Designing a minibinder against a polyketide cyclase family protein

How does a small protein hold on to a surface where strands lie beside a helix, and where greasy side chains are mixed in with charged ones? Any polar group it covers gives up water and needs a new partner. That is the problem posed by our target, a protein of the polyketide cyclase / dehydrase and lipid transport family.

Here is the target: MPDRAASFDVKACEVRYYGPHRLIPGRVTGVVRVIVEESFMGNLSRYHLDLKVKADVGSVPAAQVRTALLGHAAHQLNRLKARHTDRLPVAAE

And here is the starting binder, 86 residues long: HLPRYLEIDVDVYETPDGDLILVLTFIDPDTGDEAFISRTDNPKAVPKLDVSRPIHRERISVPLDEESPFDVYRRLFRKFKRRFLQ

Predicted structure:
């Protein structure tokens, strides 16, 4: 993956914080921080990407809440990776 | 099916210490989900997104085949650093 002309690689992922939604009962919102390693046109960059996440969990143990929030983060990351990898490779024109 | 451009909300904050914080929010046009990058010259000054008012706010669209999300961040940070911190 890192050797491609364009790549978007998730190196680490953690729930930074979460709490109840201000208006919607049973909903939690939070932030999942990922470390991304990105290659584009031979340039390698490493940065933090914070994903705003949500889950309708009601009253469940913290492990189940974290799993739900990570699931939402994974969905978002899959969409971002798809958009990123659709970019044209370097100079084939 | 995927859009050929990246919609980005740009929020610029200034801390009480005079540091500039740039938050780029990448918005999924189909789901409304948000992902953001926040960087500063002072790494200890990461903002809490719901607690401060930005000094500047705008929305931009960037073609997906021209810049990565991080390239957009670096370009905009340099732009606003020059504009707001002299």
């Amino acid at each position: 993956m890192p050797d491609r002309a364009a790549s978007f690689d998730v190196k680490a992922c953690e729930v930074r914080y979460y709490g109840p939604h201000r208006l919607i009962p049973g909903r939690v919102t939070g932030v999942v921080r990922v470390i991304v390693e990105e290659s584009f046109m031979g340039n390698l960059s490493r940065y933090h990407l914070d994903l705003k996440v949500k889950a309708d969990v009601g009253s469940v143990p913290a492990a189940q809440v974290r799993t739900a929030l990570l699931g939402h983060a994974a969905h978002q990351l899959n969409r971002l990776k798809a958009r990123h990898t659709d970019r044209l490779p370097v100079a084939a024109e | 099916h995927l859009p050929r451009y990246l919609e980005i909300d740009v929020d610029v904050y200034e801390t009480p210490d005079g540091d500039l914080i740039l938050v780029l929010t990448f918005i999924d046009p189909d789901t409304g989900d948000e992902a953001f990058i926040s960087r500063t010259d002072n790494p200890k000054a990461v903002p809490k997104l719901d607690v401060s008012r930005p000094i500047h706010r705008e929305r931009i669209s960037v073609p997906l085949d021209e810049e990565s999300p991080f390239d957009v961040y670096r370009r905009l940070f340099r732009k606003f650093k020059r504009r707001f911190l002299q």

Every structure and binding effect here is computed, and none is measured. Mutations are always in the binder, and I identify target residues as such. We compare each candidate with the best design so far, beginning with the starting binder, which has no reliable placement on the target.

Candidate 1. On this prediction, D33H with E34Y would make binding weaker. Two neighboring acids in the binder's third strand give way to ring side chains. Neither version settles convincingly on the target, so we have no contacts to explain the loss.

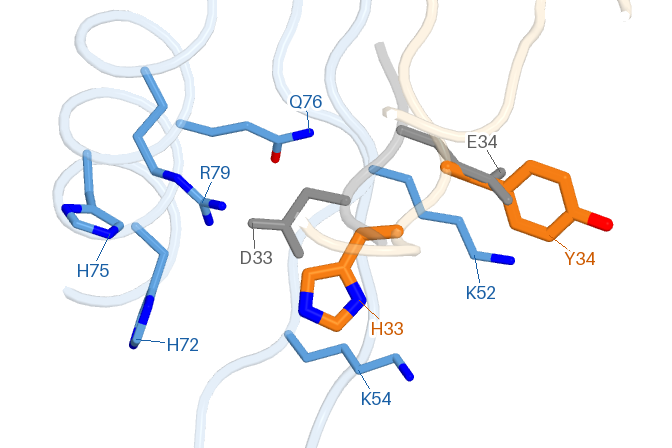
D33H and E34Y, with old side chains in gray, new ones in orange, and target K52, K54, H72, H75, Q76 and R79 in blue. Each close-up shows one of several predicted models, with close polar atoms joined by dashes; the description keeps to bonds found in a majority of the models.

Candidate 2. Relative to the best design so far, I37K with E66R seems to disfavor the modelled complex. Positive charges replace a hydrophobic residue in the third strand and an acid in a loop. The placement remains uncertain, and so does the cause.

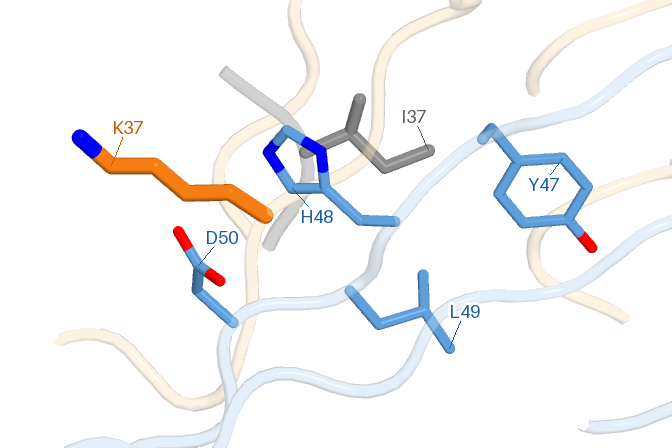
I37K beside target Y47, H48, L49 and D50.

Candidate 3. The variant with E34I and I37E is predicted to bind less tightly. An acid and a hydrophobic side chain trade places along the third strand, again without a dependable structure to interpret.

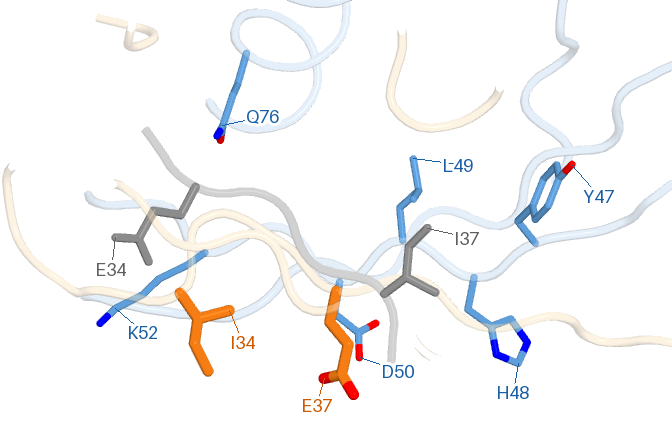
E34I and I37E near target Y47, H48, L49, D50, K52 and Q76.

Candidate 4. By this calculation, D33P with D50Q would weaken binding. Proline removes a backbone hydrogen-bond donor from the third strand, and glutamine neutralizes a loop charge. With the binding geometry unresolved, we cannot blame either.

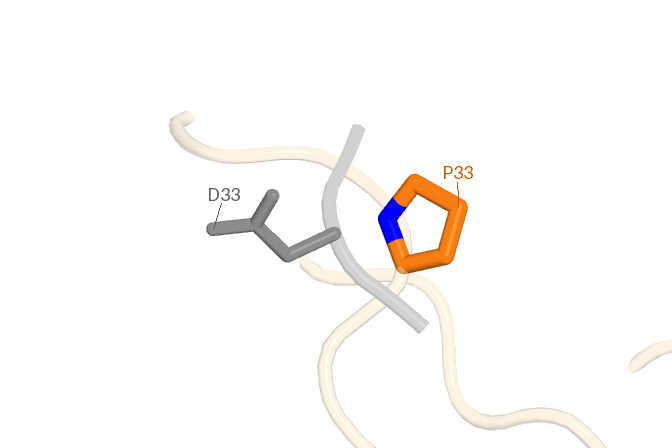
D33P, with the old binder overlaid on the new pose and no target residue close enough to draw.

Candidate 5. F36Y seems to leave predicted complex formation about the same. Adding a hydroxyl to this third-strand ring still yields no clear placement, and we stay with the starting binder.

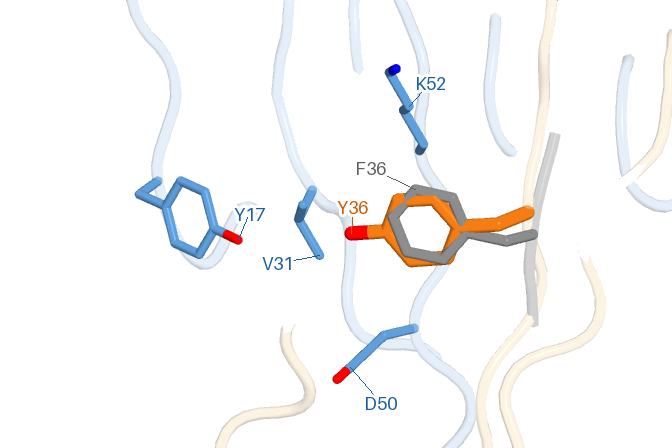
F36Y near target Y17, V31, D50 and K52, with the old binder overlaid on the new pose.

Candidate 6. The variant with F36R and V46Y is predicted to bind far more tightly, and we carry both mutations forward. The binder now has a defined position. In its third strand, R36 forms a backbone hydrogen bond and a salt bridge with target D50, despite the nearby positive charges of target R16 and R33. Y46, in the first helix, makes no consistent contact at this stage. Arginine may help align the strands through a charge pairing that phenylalanine and tyrosine cannot offer, but the two mutations arrive together and share the credit.

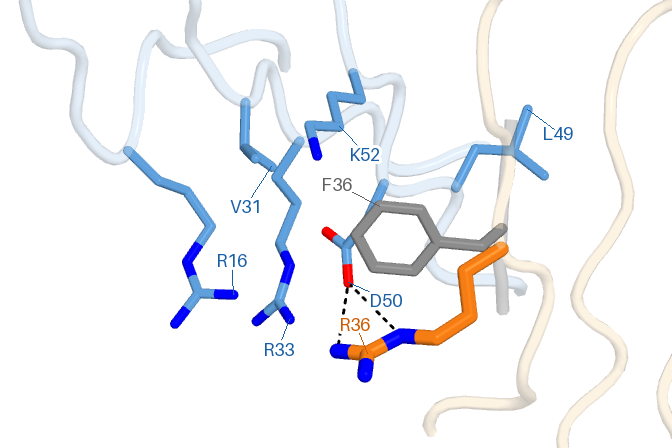
F36R among target R16, V31, R33, L49, D50 and K52.

Candidate 7. On this prediction, R39I with D65E would make binding far weaker. Isoleucine in the third strand still rests against target Y47, as arginine does, while loop residue 65 loses its faint contact with target R87. The binder shifts, separating I37 from target Y47 and R74 from target F40. That lost packing may explain the drop.

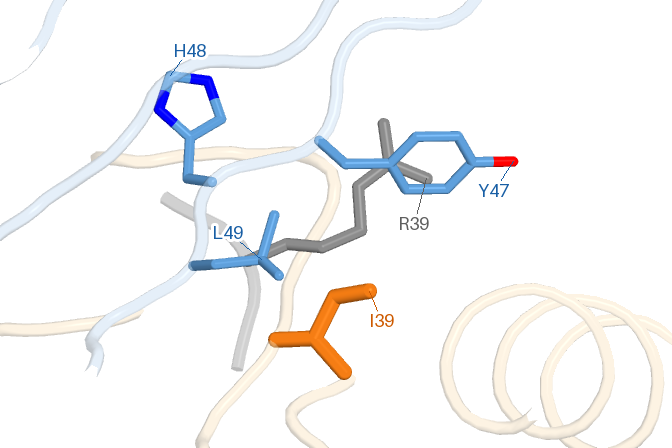
R39I beside target Y47, H48 and L49, with the old binder overlaid on the new pose.

Candidate 8. Relative to the best design so far, D65E with Y73A seems to favor the modelled complex, and we keep both. E65 has no lasting contact, while A73, in the second helix, still meets target Y47 with much less bulk. The binder repositions: T31 reaches target R79, D33 hydrogen-bonds to target H72, and E34 pairs with target K52. R4 moves away from the like charge of target R83, though D30 loses its salt bridge to that residue. Perhaps the smaller side chain lets the binder seat better. Since D65E appears here too, R39I becomes the likelier problem in candidate 7.

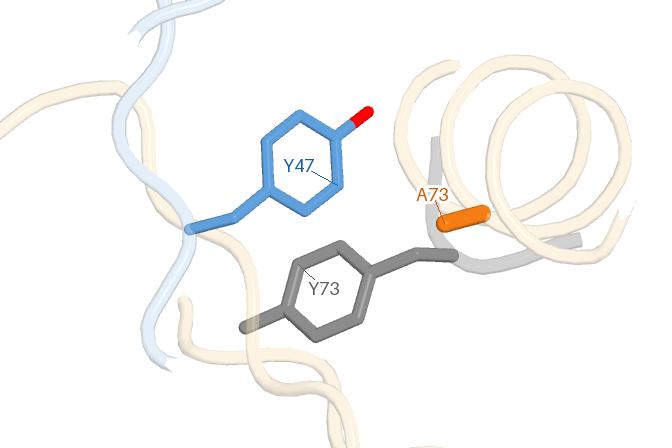
Y73A beside target Y47.

Candidate 9. The D71Q variant is predicted to bind more tightly, and it becomes the best design so far. In the second helix, aspartate hydrogen-bonds to target H84, whereas glutamine finds no regular partner. Hydrogen bonds from the S38 side chain, T40 and D41 to the target strand also disappear. This single mutation earns the credit, but the contacts do not explain the gain.

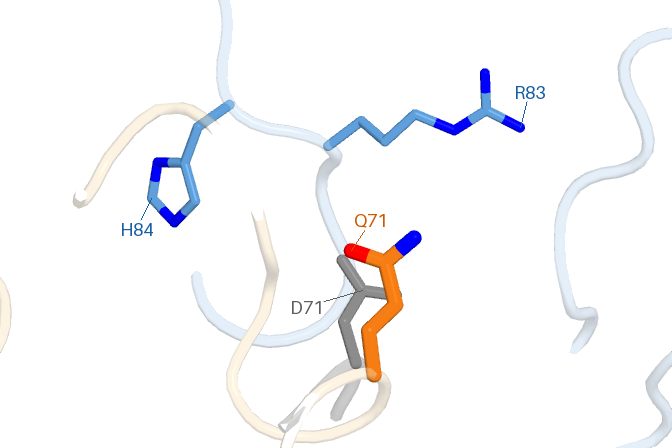
D71Q near target R83 and H84.

Candidate 10. By this calculation, D28G with L64I would weaken binding greatly. Glycine removes the second strand's salt bridge to target R79, while loop residue 64 merely grazes target R83 instead of H84. New contacts form around binder residues 37 to 40, but D33 loses its hydrogen bond to target H72 and E34 its salt bridge to target K52. The missing acid and a more flexible strand are plausible causes.

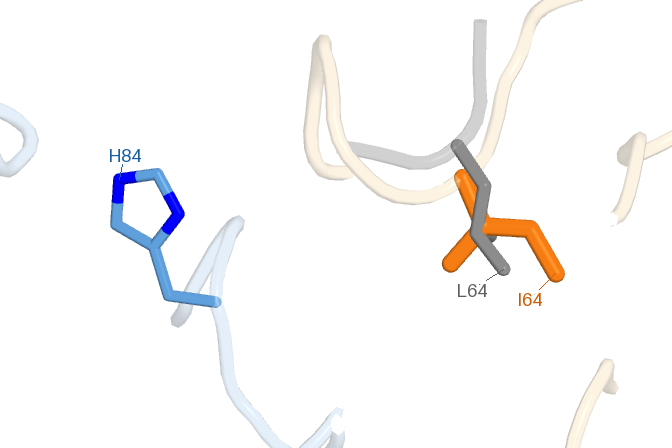
L64I near target H84.

Candidate 11. R39I with F70L seems to strongly disfavor the predicted complex. R39 now hydrogen-bonds to target S45 and Y47; isoleucine lies against target Y47 and L49 but cannot supply those bonds. In the second helix, F70 nestles among target F8, Y47, L49 and L80, and leucine gives up Y47 while reaching target K81 and the L80 backbone. The binder shifts, and either mutation could be responsible.

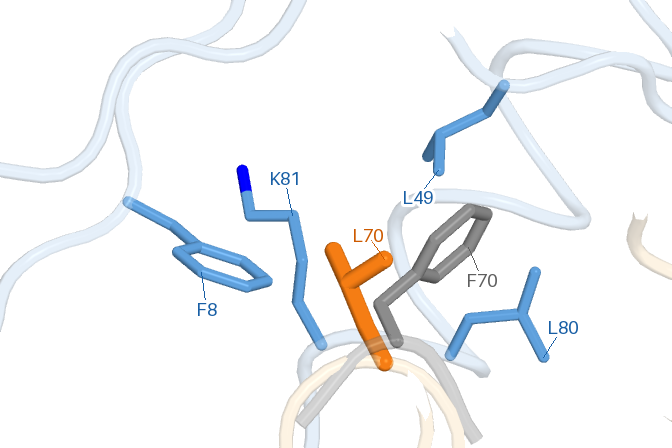
F70L among target F8, L49, L80 and K81, with the old binder overlaid on the new pose.

Candidate 12. The variant with E34W and A35F is predicted to bind far less tightly. Tryptophan keeps the backbone bond to target K52 and covers target V31 and D50, but sacrifices the salt bridge. Phenylalanine presses against target L51 and L80, which alanine only brushes. Meanwhile, F26 loses target L80, and D28 and D30 lose their salt bridges to target R79. The added bulk may push the target helix away.

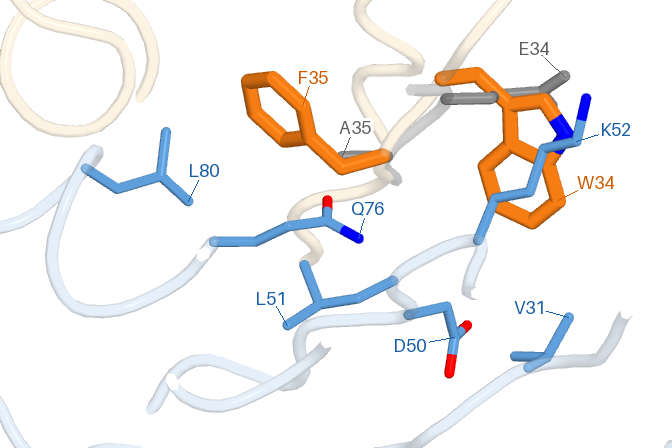
E34W and A35F among target V31, D50, L51, K52, Q76 and L80.

Candidate 13. On this prediction, T40S with Q71S would make essentially no difference to binding, so neither is kept. Loop residue 40 only skims target R46 in either form, and neither glutamine nor serine at 71 holds a contact. Both changes appear peripheral.

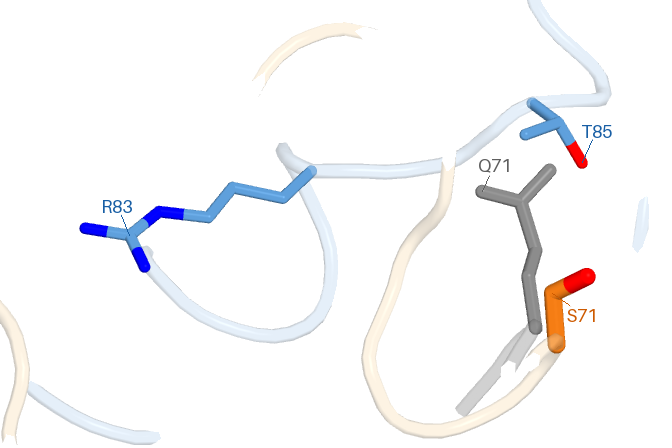
Q71S near target R83 and T85.

Candidate 14. Relative to the best design so far, I37V with Q71H seems to disfavor the computed complex. Valine still touches target Y47, and histidine, like glutamine, has no steady partner. D30 even gains a salt bridge to target R83. Valine may cover the tyrosine less well, but the contacts offer no clear explanation.

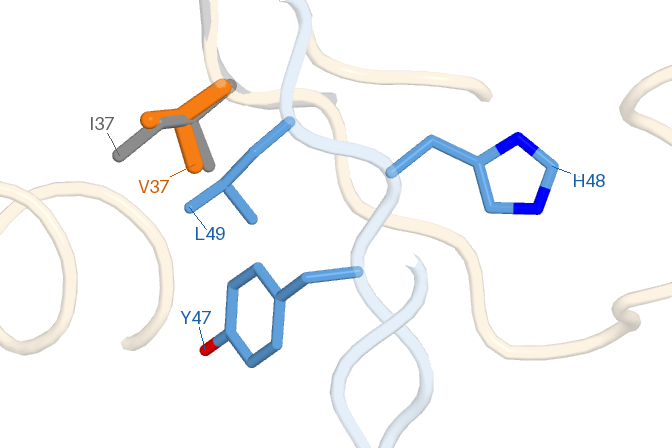
I37V beside target Y47, H48 and L49.

Candidate 15. The variant with R4D and T31W is expected to bind much less tightly. Both positions lie in loops, and residue 4 has no stable contact either way. Threonine leans on target R79, whereas tryptophan lies against target Q76 and L80. D28 loses its salt bridge to target R79, and D33 its links to target K54 and H72. The large ring seems to disturb more than it contributes.

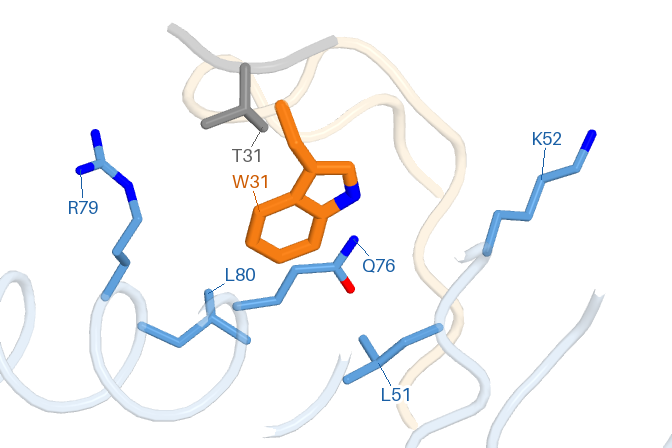
T31W among target L51, K52, Q76, R79 and L80.

Candidate 16. By this calculation, E34W with S38T would leave binding about the same, and we keep neither. Tryptophan again trades the salt bridge with target K52 for broader packing, and threonine preserves the third strand's backbone bond to target H48. R36 regains a salt bridge to target D50 that is absent from the best design so far. Tolerance of W34 here points to A35F as the likelier burden in candidate 12.

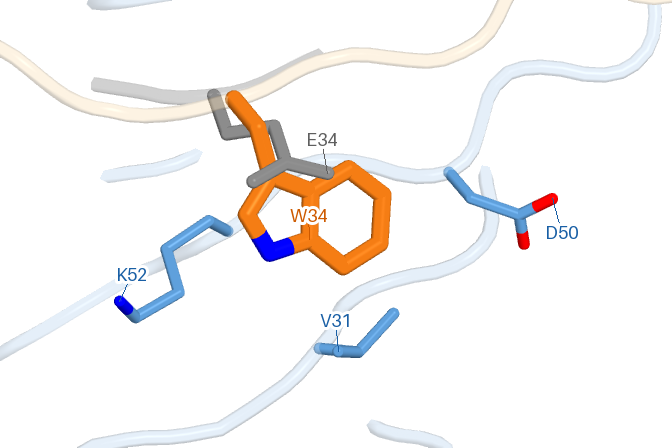
E34W beside target V31, D50 and K52.

Candidate 17. R39I with L64E seems to disfavor the modelled complex. Glutamate exchanges a glancing contact with target H84 for a salt bridge with target R83. However, isoleucine again forfeits the hydrogen bonds to target S45 and Y47, and R74 stops resting against target F40. R39I has now fared poorly with three different companions, which suggests that the arginine matters.

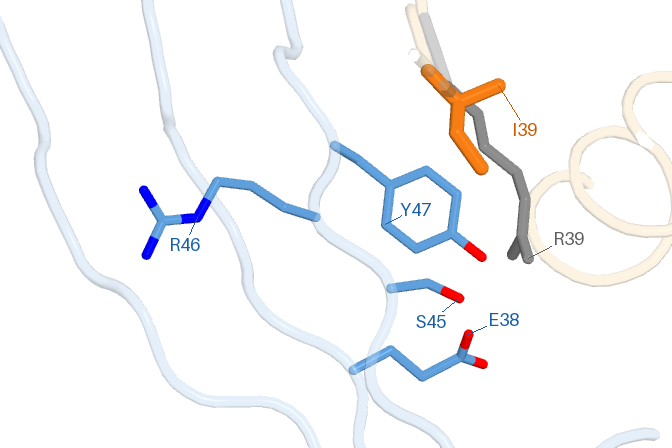
R39I near target E38, S45, R46 and Y47.

Candidate 18. The variant with D28G and R36Y is predicted to bind far less tightly. Tyrosine retains the backbone bond to target D50 and adds packing there. Glycine again removes a salt bridge to target R79, while T31 and D33 lose contacts along the target helix. The resemblance to candidate 10 implicates D28G, although losing R36 may also cost something.

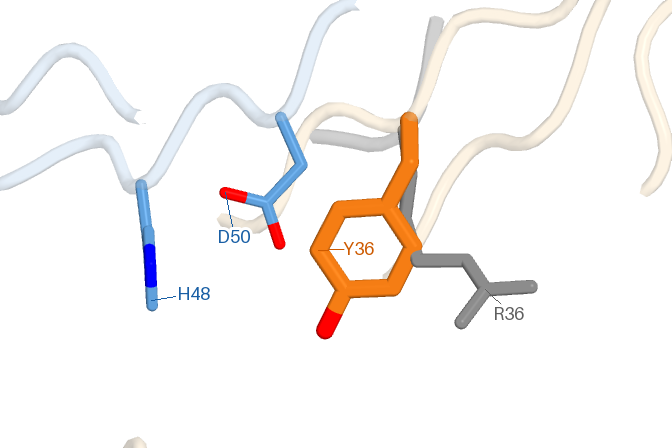
R36Y beside target H48 and D50.

Candidate 19. On this prediction, D33P with A35K would make binding far weaker. Proline contacts target K52 in place of aspartate's links to target K54, H72 and Q76. Lysine hydrogen-bonds to target Q76 but brings a long, charged side chain against target L51 and L80. As in candidate 12, F26, D28 and D30 lose their hold on the target helix, so crowding at position 35 is a reasonable suspicion.

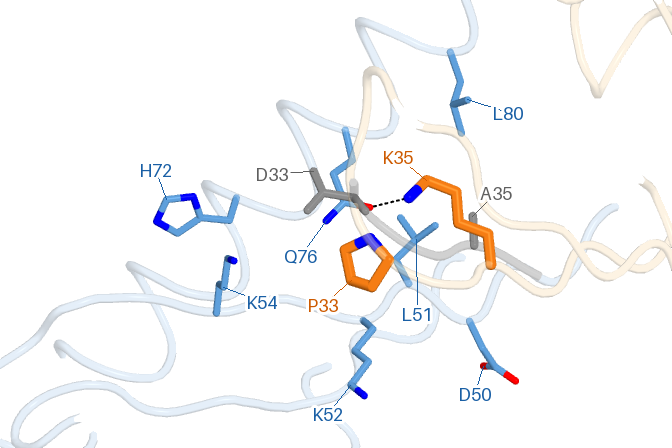
D33P and A35K among target D50, L51, K52, K54, H72, Q76 and L80.

The best design overall is candidate 9, carrying F36R, V46Y, D65E, D71Q and Y73A. It is predicted to bind far better than the start, with a well-defined interface.

Here is its sequence: HLPRYLEIDVDVYETPDGDLILVLTFIDPDTGDEARISRTDNPKAYPKLDVSRPIHRERISVPLEEESPFQVARRLFRKFKRRFLQ

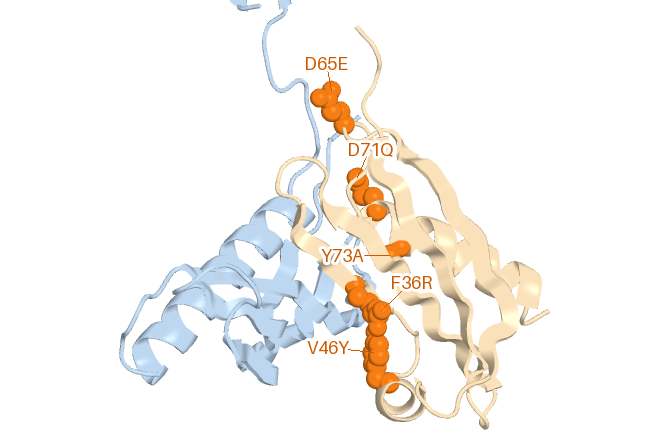
The final complex, with the target in pale blue, the binder in pale orange, and side chains that differ from the start as orange spheres.

So what does this target want? The predictions favor a binder strand paired with the target's own, through backbone bonds from E34, R36 and S38 to target K52, D50 and H48. They favor arginine at 36, introduced together with Y46, which in the final model lies against target H48 and hydrogen-bonds to the backbone of target R46. At 39 they favor an arginine that can hydrogen-bond to target S45 and Y47.

Around that strand, they favor acids facing the target's positive charges: D28 and D30 toward target R79, and D33 toward target K54. E34 pairs with target K52 but appears more replaceable. Hydrophobic contacts complete the interface, with F70 among target F8, Y47, L49 and L80, I37 and a small A73 against target Y47, and F26 and P69 against target L80. R74 combines both kinds of chemistry, pairing with target E38 while covering target F40. At 71, neutral glutamine is preferred to aspartate, and serine seems acceptable.

The predictions argue against bulk at 31 or 35, glycine at 28, proline at 33 and isoleucine at 39, although each of those warnings rests on paired mutations. In these models, extra local packing does not pay when it comes with the loss of the salt bridges to the target helix.